# Fitting an antibody to a bacterial toxin

How can an antibody cover a surface that is both oily and charged? The site studied here, on a toxin from the Bacteroidota/Chlorobiota group, is largely helical and mixes hydrophobic side chains with arginines and lysines. Removing water from the hydrophobic groups is generally favorable, while removing it from the charges carries a cost.

Target sequence: MVEIRFTRKAVEDLSDIWNYTADRWSERQADIYYRLLIASCRKLAGNPVLFGREYKELGEKVYGFKVNKHIVFYRIPDDGAIEVVRILHERMDLSNRFVD

Starting antibody Fv: VH: DVQLQESGPSLVKPSQTLSLTCSVTGDSITSDEWSWIRKFPGNRLEYMGYVNYSGSTDYNPSLKSRISITRDTSKNQYYLDLNSVTTEDTATYYCANNDNLYWGQGTLVTVSA VL: DIVLTQSPATLSVTPGNSVSLSCRASQSVDLYLHWYQQKSHESPRLLIKAAEILASGIPSRFSGSGSGTDFTLSINSVETEDFGMYFCQQSWSWPTTFGGGTKLEIK

Predicted complex (target, then binder):
Amino acid sequence: MVEIRFTRKAVEDLSDIWNYTADRWSERQADIYYRLLIASCRKLAGNPVLFGREYKELGEKVYGFKVNKHIVFYRIPDDGAIEVVRILHERMDLSNRFVD
Amino acid sequence: DVQLQESGPSLVKPSQTLSLTCSVTGDSITSDEWSWIRKFPGNRLEYMGYVNYSGSTDYNPSLKSRISITRDTSKNQYYLDLNSVTTEDTATYYCANNDNLYWGQGTLVTVSA
Amino acid sequence: DIVLTQSPATLSVTPGNSVSLSCRASQSVDLYLHWYQQKSHESPRLLIKAAEILASGIPSRFSGSGSGTDFTLSINSVETEDFGMYFCQQSWSWPTTFGGGTKLEIK
């Protein structure tokens, strides 16, 4: 099974998504959505090239995998792991928000 | 508002190629992944395959080299070709997007001599 | 291929009562289990995405639960418009597969 690593920015994105969802709906819905995001990363680890789309506009070898209204952005380092670098809402200004 | 509509023949003879068109309105065909799904008599559903954002395809192994899914971005359409059909290919054929949120109405294709 | 087994095959219910439909996977599909409704002469309609997420426009009397191999679709206080076929689908492993369906009919 492919190793999954999260950058500090990706962990912050997960926390922000949880807090936003909990504020707008409920803690229960936030937990459900968090579980879906983590499960989606496990699915992605099964075949990271097949499931992802390359986002050349965001950088060299940056891939994205859509989960509901968010996109999980990742790279595939030389050791074959998956490095999740950002998790951003699909309607965000991705070019500006990706590098934050 | 995204809408999908299947079109093609309702009757195909054994050993011929079944060819269907899905016309997509309300969104660009390059904005999503698009699939073909069929429902056999007796309510069994089969996911046949899809074409992704880049135009790459993946097919159900049960259909092997008999299936081809292609698209024409200028017409906003995608297509199903199923070669060498038999009476076992009689089914209602649906086009749908990746999340299976949008489905066409379905078209019954009967394979009969 | 991952086999999805739905039970019961047919479920008869009086409107106003609640029901639960089962979908069991031959191996884990994590949360990637989806539920569809199909009424006579209509296309399938997505009800529940990823085990528990209610699809847009779907009444709150529908709910989903489960993970791994055992999943349930619940309909609280069945209405006459709810009768028809219900299918589960896994999208965890290729090829994507469907269950054999449960027919919900008036008692």

HC and LC mark the antibody's heavy and light chains, each numbered sequentially, and CDRs are its binding loops. Every structure and outcome here is a computed prediction, not a laboratory measurement. Each step mutates the working design, the best so far, and is compared with it. The starting antibody has no reliably predicted position on the toxin.

## LC CDR1 and other binding loops

Problem 1. Is the LC Tyr32→Arg variant predicted to bind worse than the working design?

Solution. Yes, worse. An aromatic ring in CDR1 gives way to a flexible, positive side chain, which may suit a basic site poorly. Neither version docks reliably, so contacts cannot confirm this.

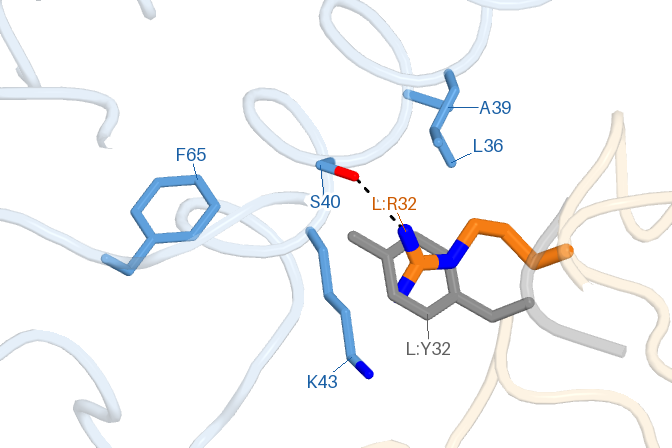
LC Tyr32→Arg, with the old side chain in gray, the new in orange, and target residues including Leu36, Ser40 and Lys43 in blue. These views use one predicted model apiece and draw its polar contacts as dashes; the text follows the consensus of the predictions, so the two can differ.

Problem 2. Predict the direction in which LC Leu31→Trp with LC Trp92→Tyr shifts affinity.

Solution. Downward; affinity likely drops. CDR1 gains bulk while CDR3 gets a smaller ring. The placement stays uncertain, and the two effects cannot be separated.

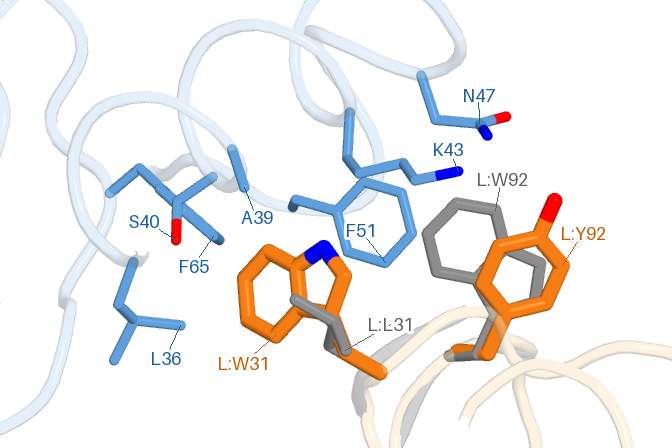
LC Leu31→Trp and Trp92→Tyr with target Leu36, Lys43 and Phe51, the old binder laid onto the new pose.

Problem 3. Determine whether HC Tyr53→Gly with LC Leu31→Phe retains, exceeds or falls short of the working design's predicted binding.

Solution. It falls short. HC CDR2 loses a ring and LC CDR1 gains one, but there is no dependable complex to show which matters.

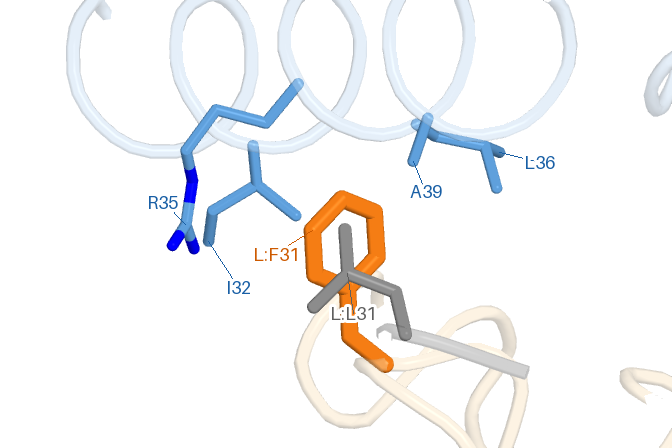
LC Leu31→Phe with target Ile32, Arg35, Leu36 and Ala39.

Problem 4. Is the variant with LC Asp30→Ile and LC Tyr32→Asp expected to bind worse than the working design?

Solution. Yes, worse. The pair moves a negative charge along CDR1 and removes an aromatic ring. The docking is too uncertain to supply a reason.

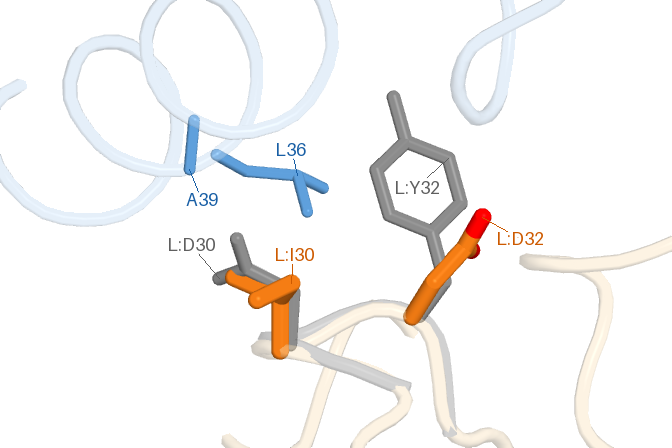
LC Asp30→Ile and Tyr32→Asp with target Leu36 and Ala39, the old binder laid onto the new pose.

Problem 5. Predict which way LC Leu31→Asn shifts affinity.

Solution. Downward; modelled affinity drops. Asparagine is near leucine in size but polar, so hydrophobic character may matter here, though no reliable contacts support that inference.

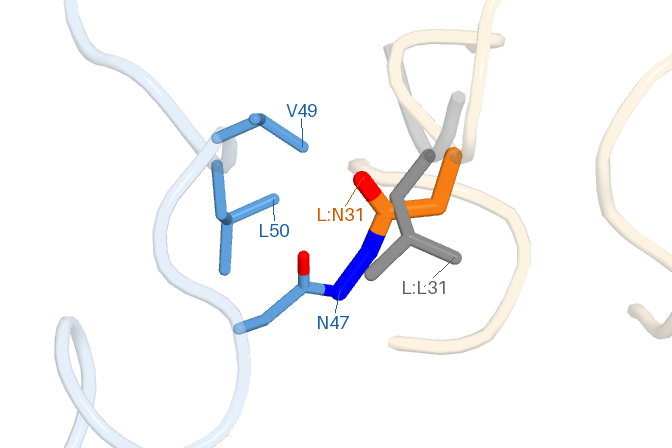
LC Leu31→Asn with target Asn47, Val49 and Leu50, the old binder laid onto the new pose.

Problem 6. Does LC Asp30→Ile with LC Glu52→Asp retain, exceed or fall short of the working design's binding?

Solution. It is predicted to fall short. CDR1 loses an acid, and the acid in CDR2 becomes shorter. Without a settled orientation, the cause remains open.

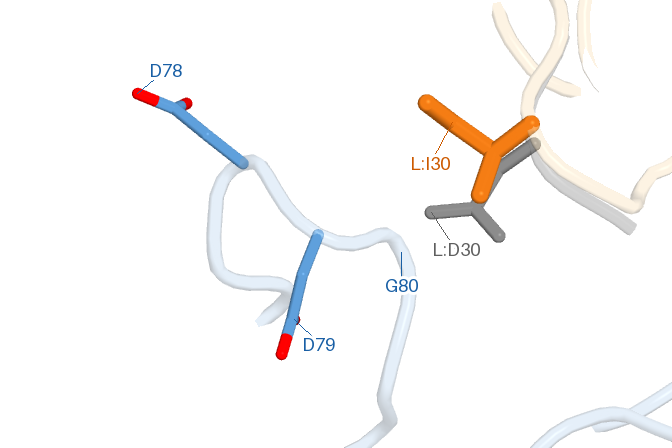
LC Asp30→Ile with target Asp78, Asp79 and Gly80, the old binder laid onto the new pose.

Problem 7. Is the LC Tyr32→Ser variant predicted to bind worse than the working design?

Solution. Yes, worse. Serine keeps a hydroxyl but lacks the ring, which suggests, as in step 1, that the ring is useful. Contacts are still unresolved, and the starting antibody remains the working design.

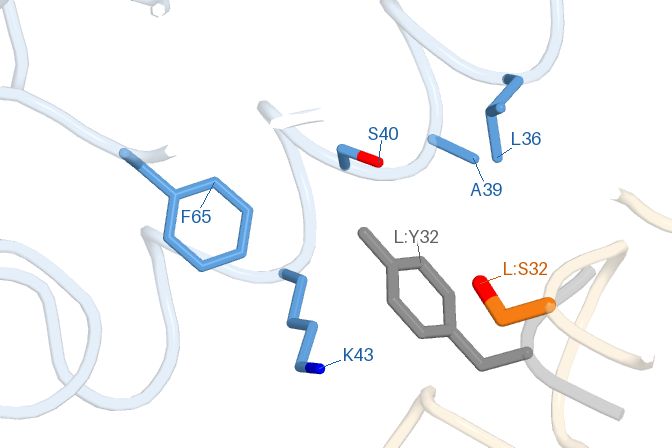
LC Tyr32→Ser with target Leu36, Ala39, Ser40 and Lys43.

## The CDR3 loops and LC CDR2

Problem 8. Predict the direction in which HC Asn100→Asp with LC Ser91→Asp shifts affinity.

Solution. Upward; affinity likely rises, and both mutations are kept. With an added acid in each CDR3, the antibody now takes a well-defined position. LC Asp91 forms a backbone hydrogen bond with target Lys43, while HC Asp100 has no consistent partner on the toxin. Extra negative charge plausibly complements the basic site, but neither mutation can be credited alone.

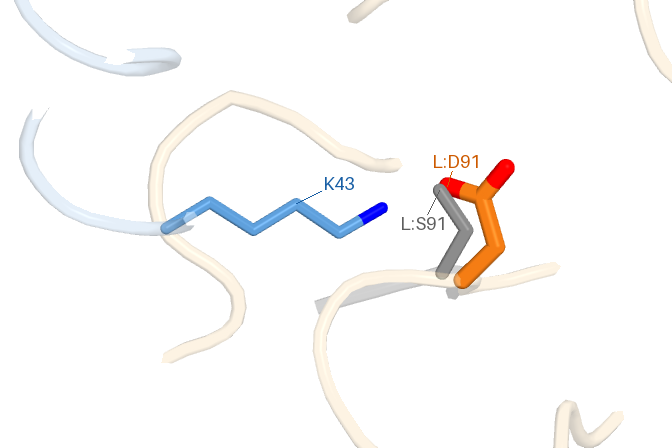
LC Ser91→Asp with target Lys43.

Problem 9. Determine whether LC Pro95→Leu retains, exceeds or falls short of the working design's predicted binding.

Solution. It far exceeds it and is carried forward. Neither proline nor leucine here touches the target consistently. Next door, however, LC Trp94 now rests against target Leu50, while LC Glu52 loses a salt bridge to target Arg28. Proline restricts the backbone, so replacing it may let CDR3 present the tryptophan better.

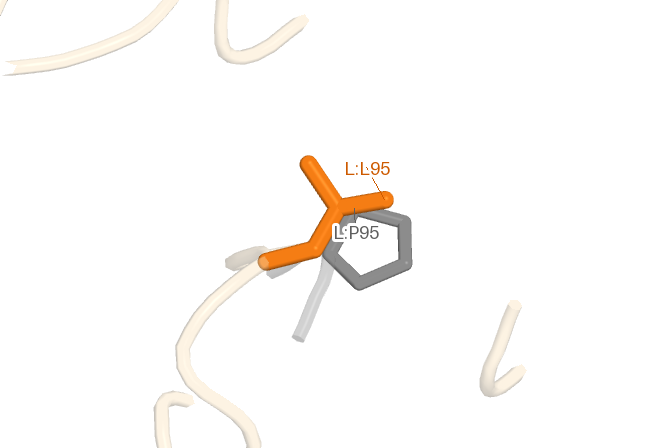
LC Pro95→Leu, with no target residue close enough to be drawn.

Problem 10. Is the LC Ile53→Tyr variant expected to bind worse than the working design?

Solution. Yes, far worse. The CDR2 isoleucine lies against target Ile32, whereas tyrosine instead hydrogen-bonds to target Asn68. LC Tyr32 also gains contact with target Ala39. These additions apparently cannot replace the hydrophobic fit, perhaps because a new hydrogen bond largely substitutes for one with water.

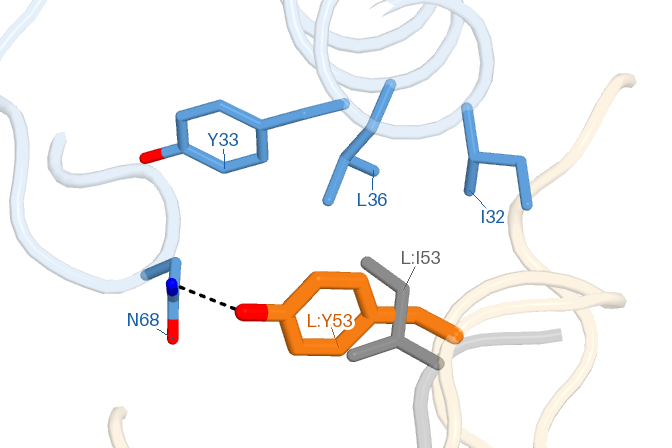
LC Ile53→Tyr with target Ile32, Tyr33, Leu36 and Asn68.

## LC CDR1 and the wider interface

Problem 11. Predict which way LC Asp30→Trp shifts affinity.

Solution. Downward; computed affinity drops steeply. Aspartate touches target Ala39 and forms a salt bridge with target Arg42. Tryptophan contacts both but cannot pair charges, and neighboring LC Leu31 loses its contact with that alanine. Bulk seems a poor substitute for the acid.

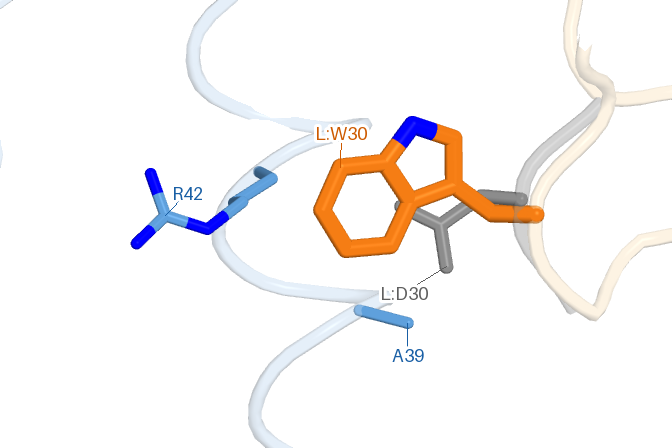
LC Asp30→Trp with target Ala39 and Arg42.

Problem 12. Does HC Asp99→Ile with LC Asp30→Tyr retain, exceed or fall short of the working design's binding?

Solution. It is predicted to fall far short. In the working design, HC Asp99 in CDR3 lies against target Lys66 and pairs with its charge, while LC Asp30 pairs with target Arg42. Without these acids, the antibody no longer docks reliably. The salt bridges probably help orient it, though their shares are unknown.

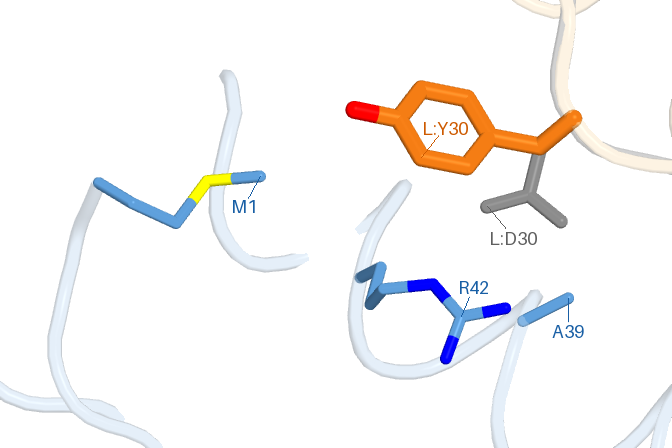
LC Asp30→Tyr with target Met1, Ala39 and Arg42, the variant laid onto the earlier design's pose.

Problem 13. Is the variant with HC Tyr53→Arg and LC Leu31→Phe predicted to bind worse than the working design?

Solution. Yes, far worse. Beforehand, HC Tyr53 leans on target Arg53, and LC Leu31 fits against target Arg35 and Ala39. Afterward, the antibody's position is uncertain. Repulsion between arginines or crowding by phenylalanine could be responsible.

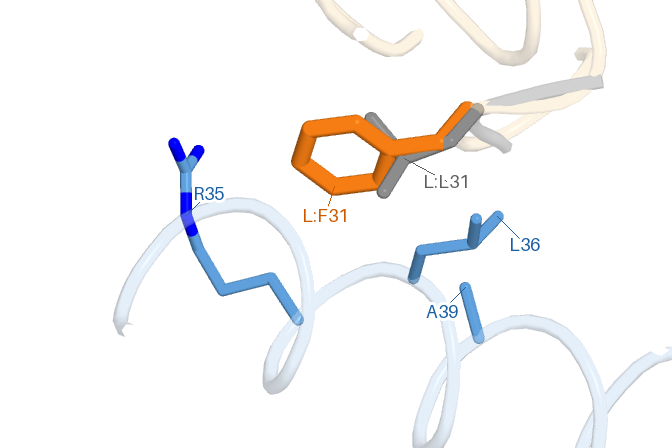
LC Leu31→Phe with target Arg35, Leu36 and Ala39.

Problem 14. Predict the direction in which LC Asp30→Tyr with LC Tyr32→Phe shifts affinity.

Solution. Downward; affinity likely drops sharply. LC Tyr30 makes no lasting contact, so the salt bridge to target Arg42 is gone. LC Tyr32 touches target Leu36, Ser40 and Lys43 and hydrogen-bonds to the serine. Phenylalanine loses that bond and trades the leucine for target Ala39. Given step 11, the missing acid is the likelier cause.

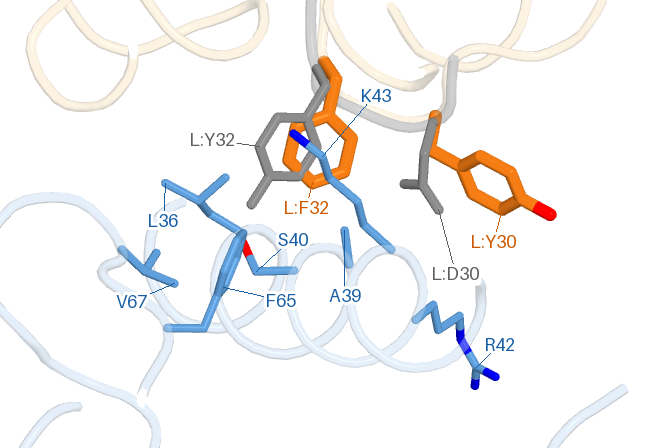
LC Asp30→Tyr and Tyr32→Phe with target Ala39, Ser40, Arg42 and Lys43.

Problem 15. Determine whether HC Ser31→Glu with LC Tyr32→Phe retains, exceeds or falls short of the working design's predicted binding.

Solution. It exceeds it, and both mutations are kept. In HC CDR1, serine only grazes target Arg53, whereas the longer glutamate forms a salt bridge with it. LC Phe32 gives up the hydrogen bond to target Ser40 but covers target Leu36, Ala39, Ser40 and Lys43, while LC Asp30 slips off that alanine. The new charge pair may drive the gain, although it is not tested alone, and the tyrosine hydroxyl appears dispensable here.

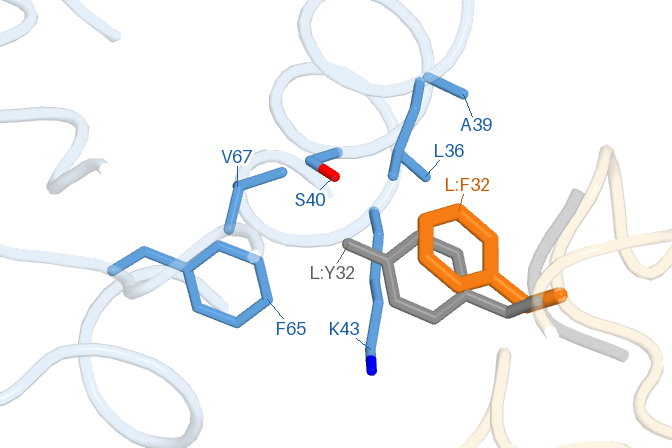
LC Tyr32→Phe with target Leu36, Ala39, Ser40 and Lys43.

Problem 16. Is the variant with LC Phe32→Gln and LC Asp91→Glu expected to bind worse than the working design?

Solution. Yes, far worse. Glutamine holds on to target Lys43 but loses target Leu36, Ala39 and Ser40. LC Glu91 preserves the backbone hydrogen bond with the lysine. The lost ring is therefore the more plausible cause, though the longer acid may contribute.

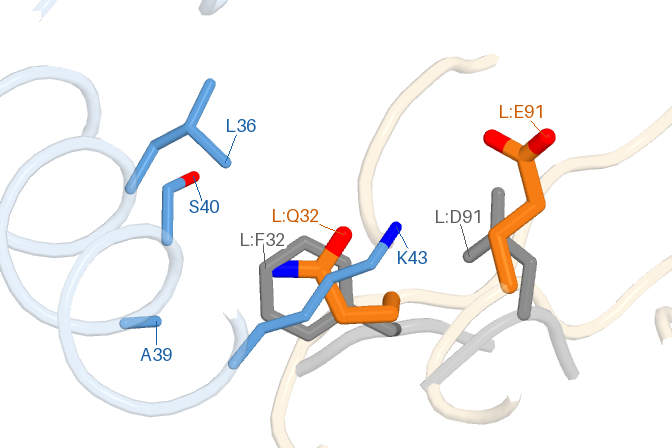
LC Phe32→Gln and Asp91→Glu with target Leu36, Ala39, Ser40 and Lys43.

## The whole interface

The best design comes from step 15 and carries HC Ser31→Glu and Asn100→Asp with LC Tyr32→Phe, Ser91→Asp and Pro95→Leu. Its interface is confidently modelled, and it is predicted to bind far better than the start.

Final sequence: VH: DVQLQESGPSLVKPSQTLSLTCSVTGDSITEDEWSWIRKFPGNRLEYMGYVNYSGSTDYNPSLKSRISITRDTSKNQYYLDLNSVTTEDTATYYCANNDDLYWGQGTLVTVSA VL: DIVLTQSPATLSVTPGNSVSLSCRASQSVDLFLHWYQQKSHESPRLLIKAAEILASGIPSRFSGSGSGTDFTLSINSVETEDFGMYFCQQDWSWLTTFGGGTKLEIK

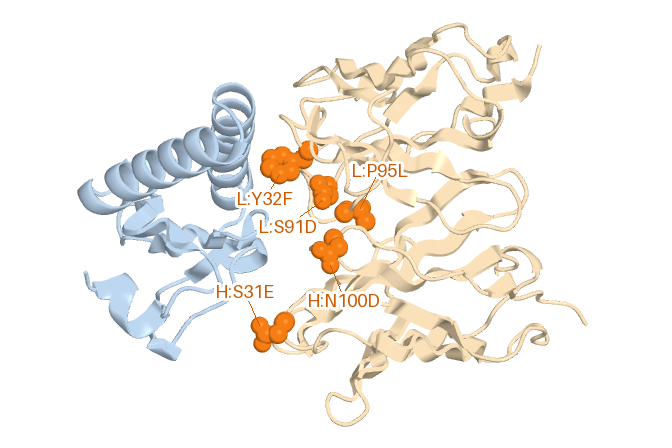
The final complex, with the target pale blue, the binder pale orange, and side chains that differ from the start as orange spheres.

The predictions favor acids facing the toxin's positive charges: HC Glu31 with target Arg53, HC Asp99 with target Lys66, LC Asp30 with target Arg42, and LC Glu52 with target Arg35. The aspartates at HC 100 and LC 91 are favored as a pair.

Among these charges, they favor well-fitted hydrophobic groups: an aromatic ring at LC 32 over target Leu36 to Lys43, leucine at LC 31 beside target Arg35 and Ala39, and isoleucine at LC 53 against target Ile32. HC Tyr53 rests on target Arg53, LC Trp92 on target Arg42 and Lys43, and LC Trp94 on target Leu50, a contact that appears when leucine replaces LC Pro95.

They disfavor trading salt-bridging acids for bulk, replacing the ring at LC 32 with a nonaromatic polar or charged side chain, and putting asparagine at LC 31 or tyrosine at LC 53. Larger rings at LC 31 and arginine at HC 53 also look unpromising, though each is tested only alongside another mutation.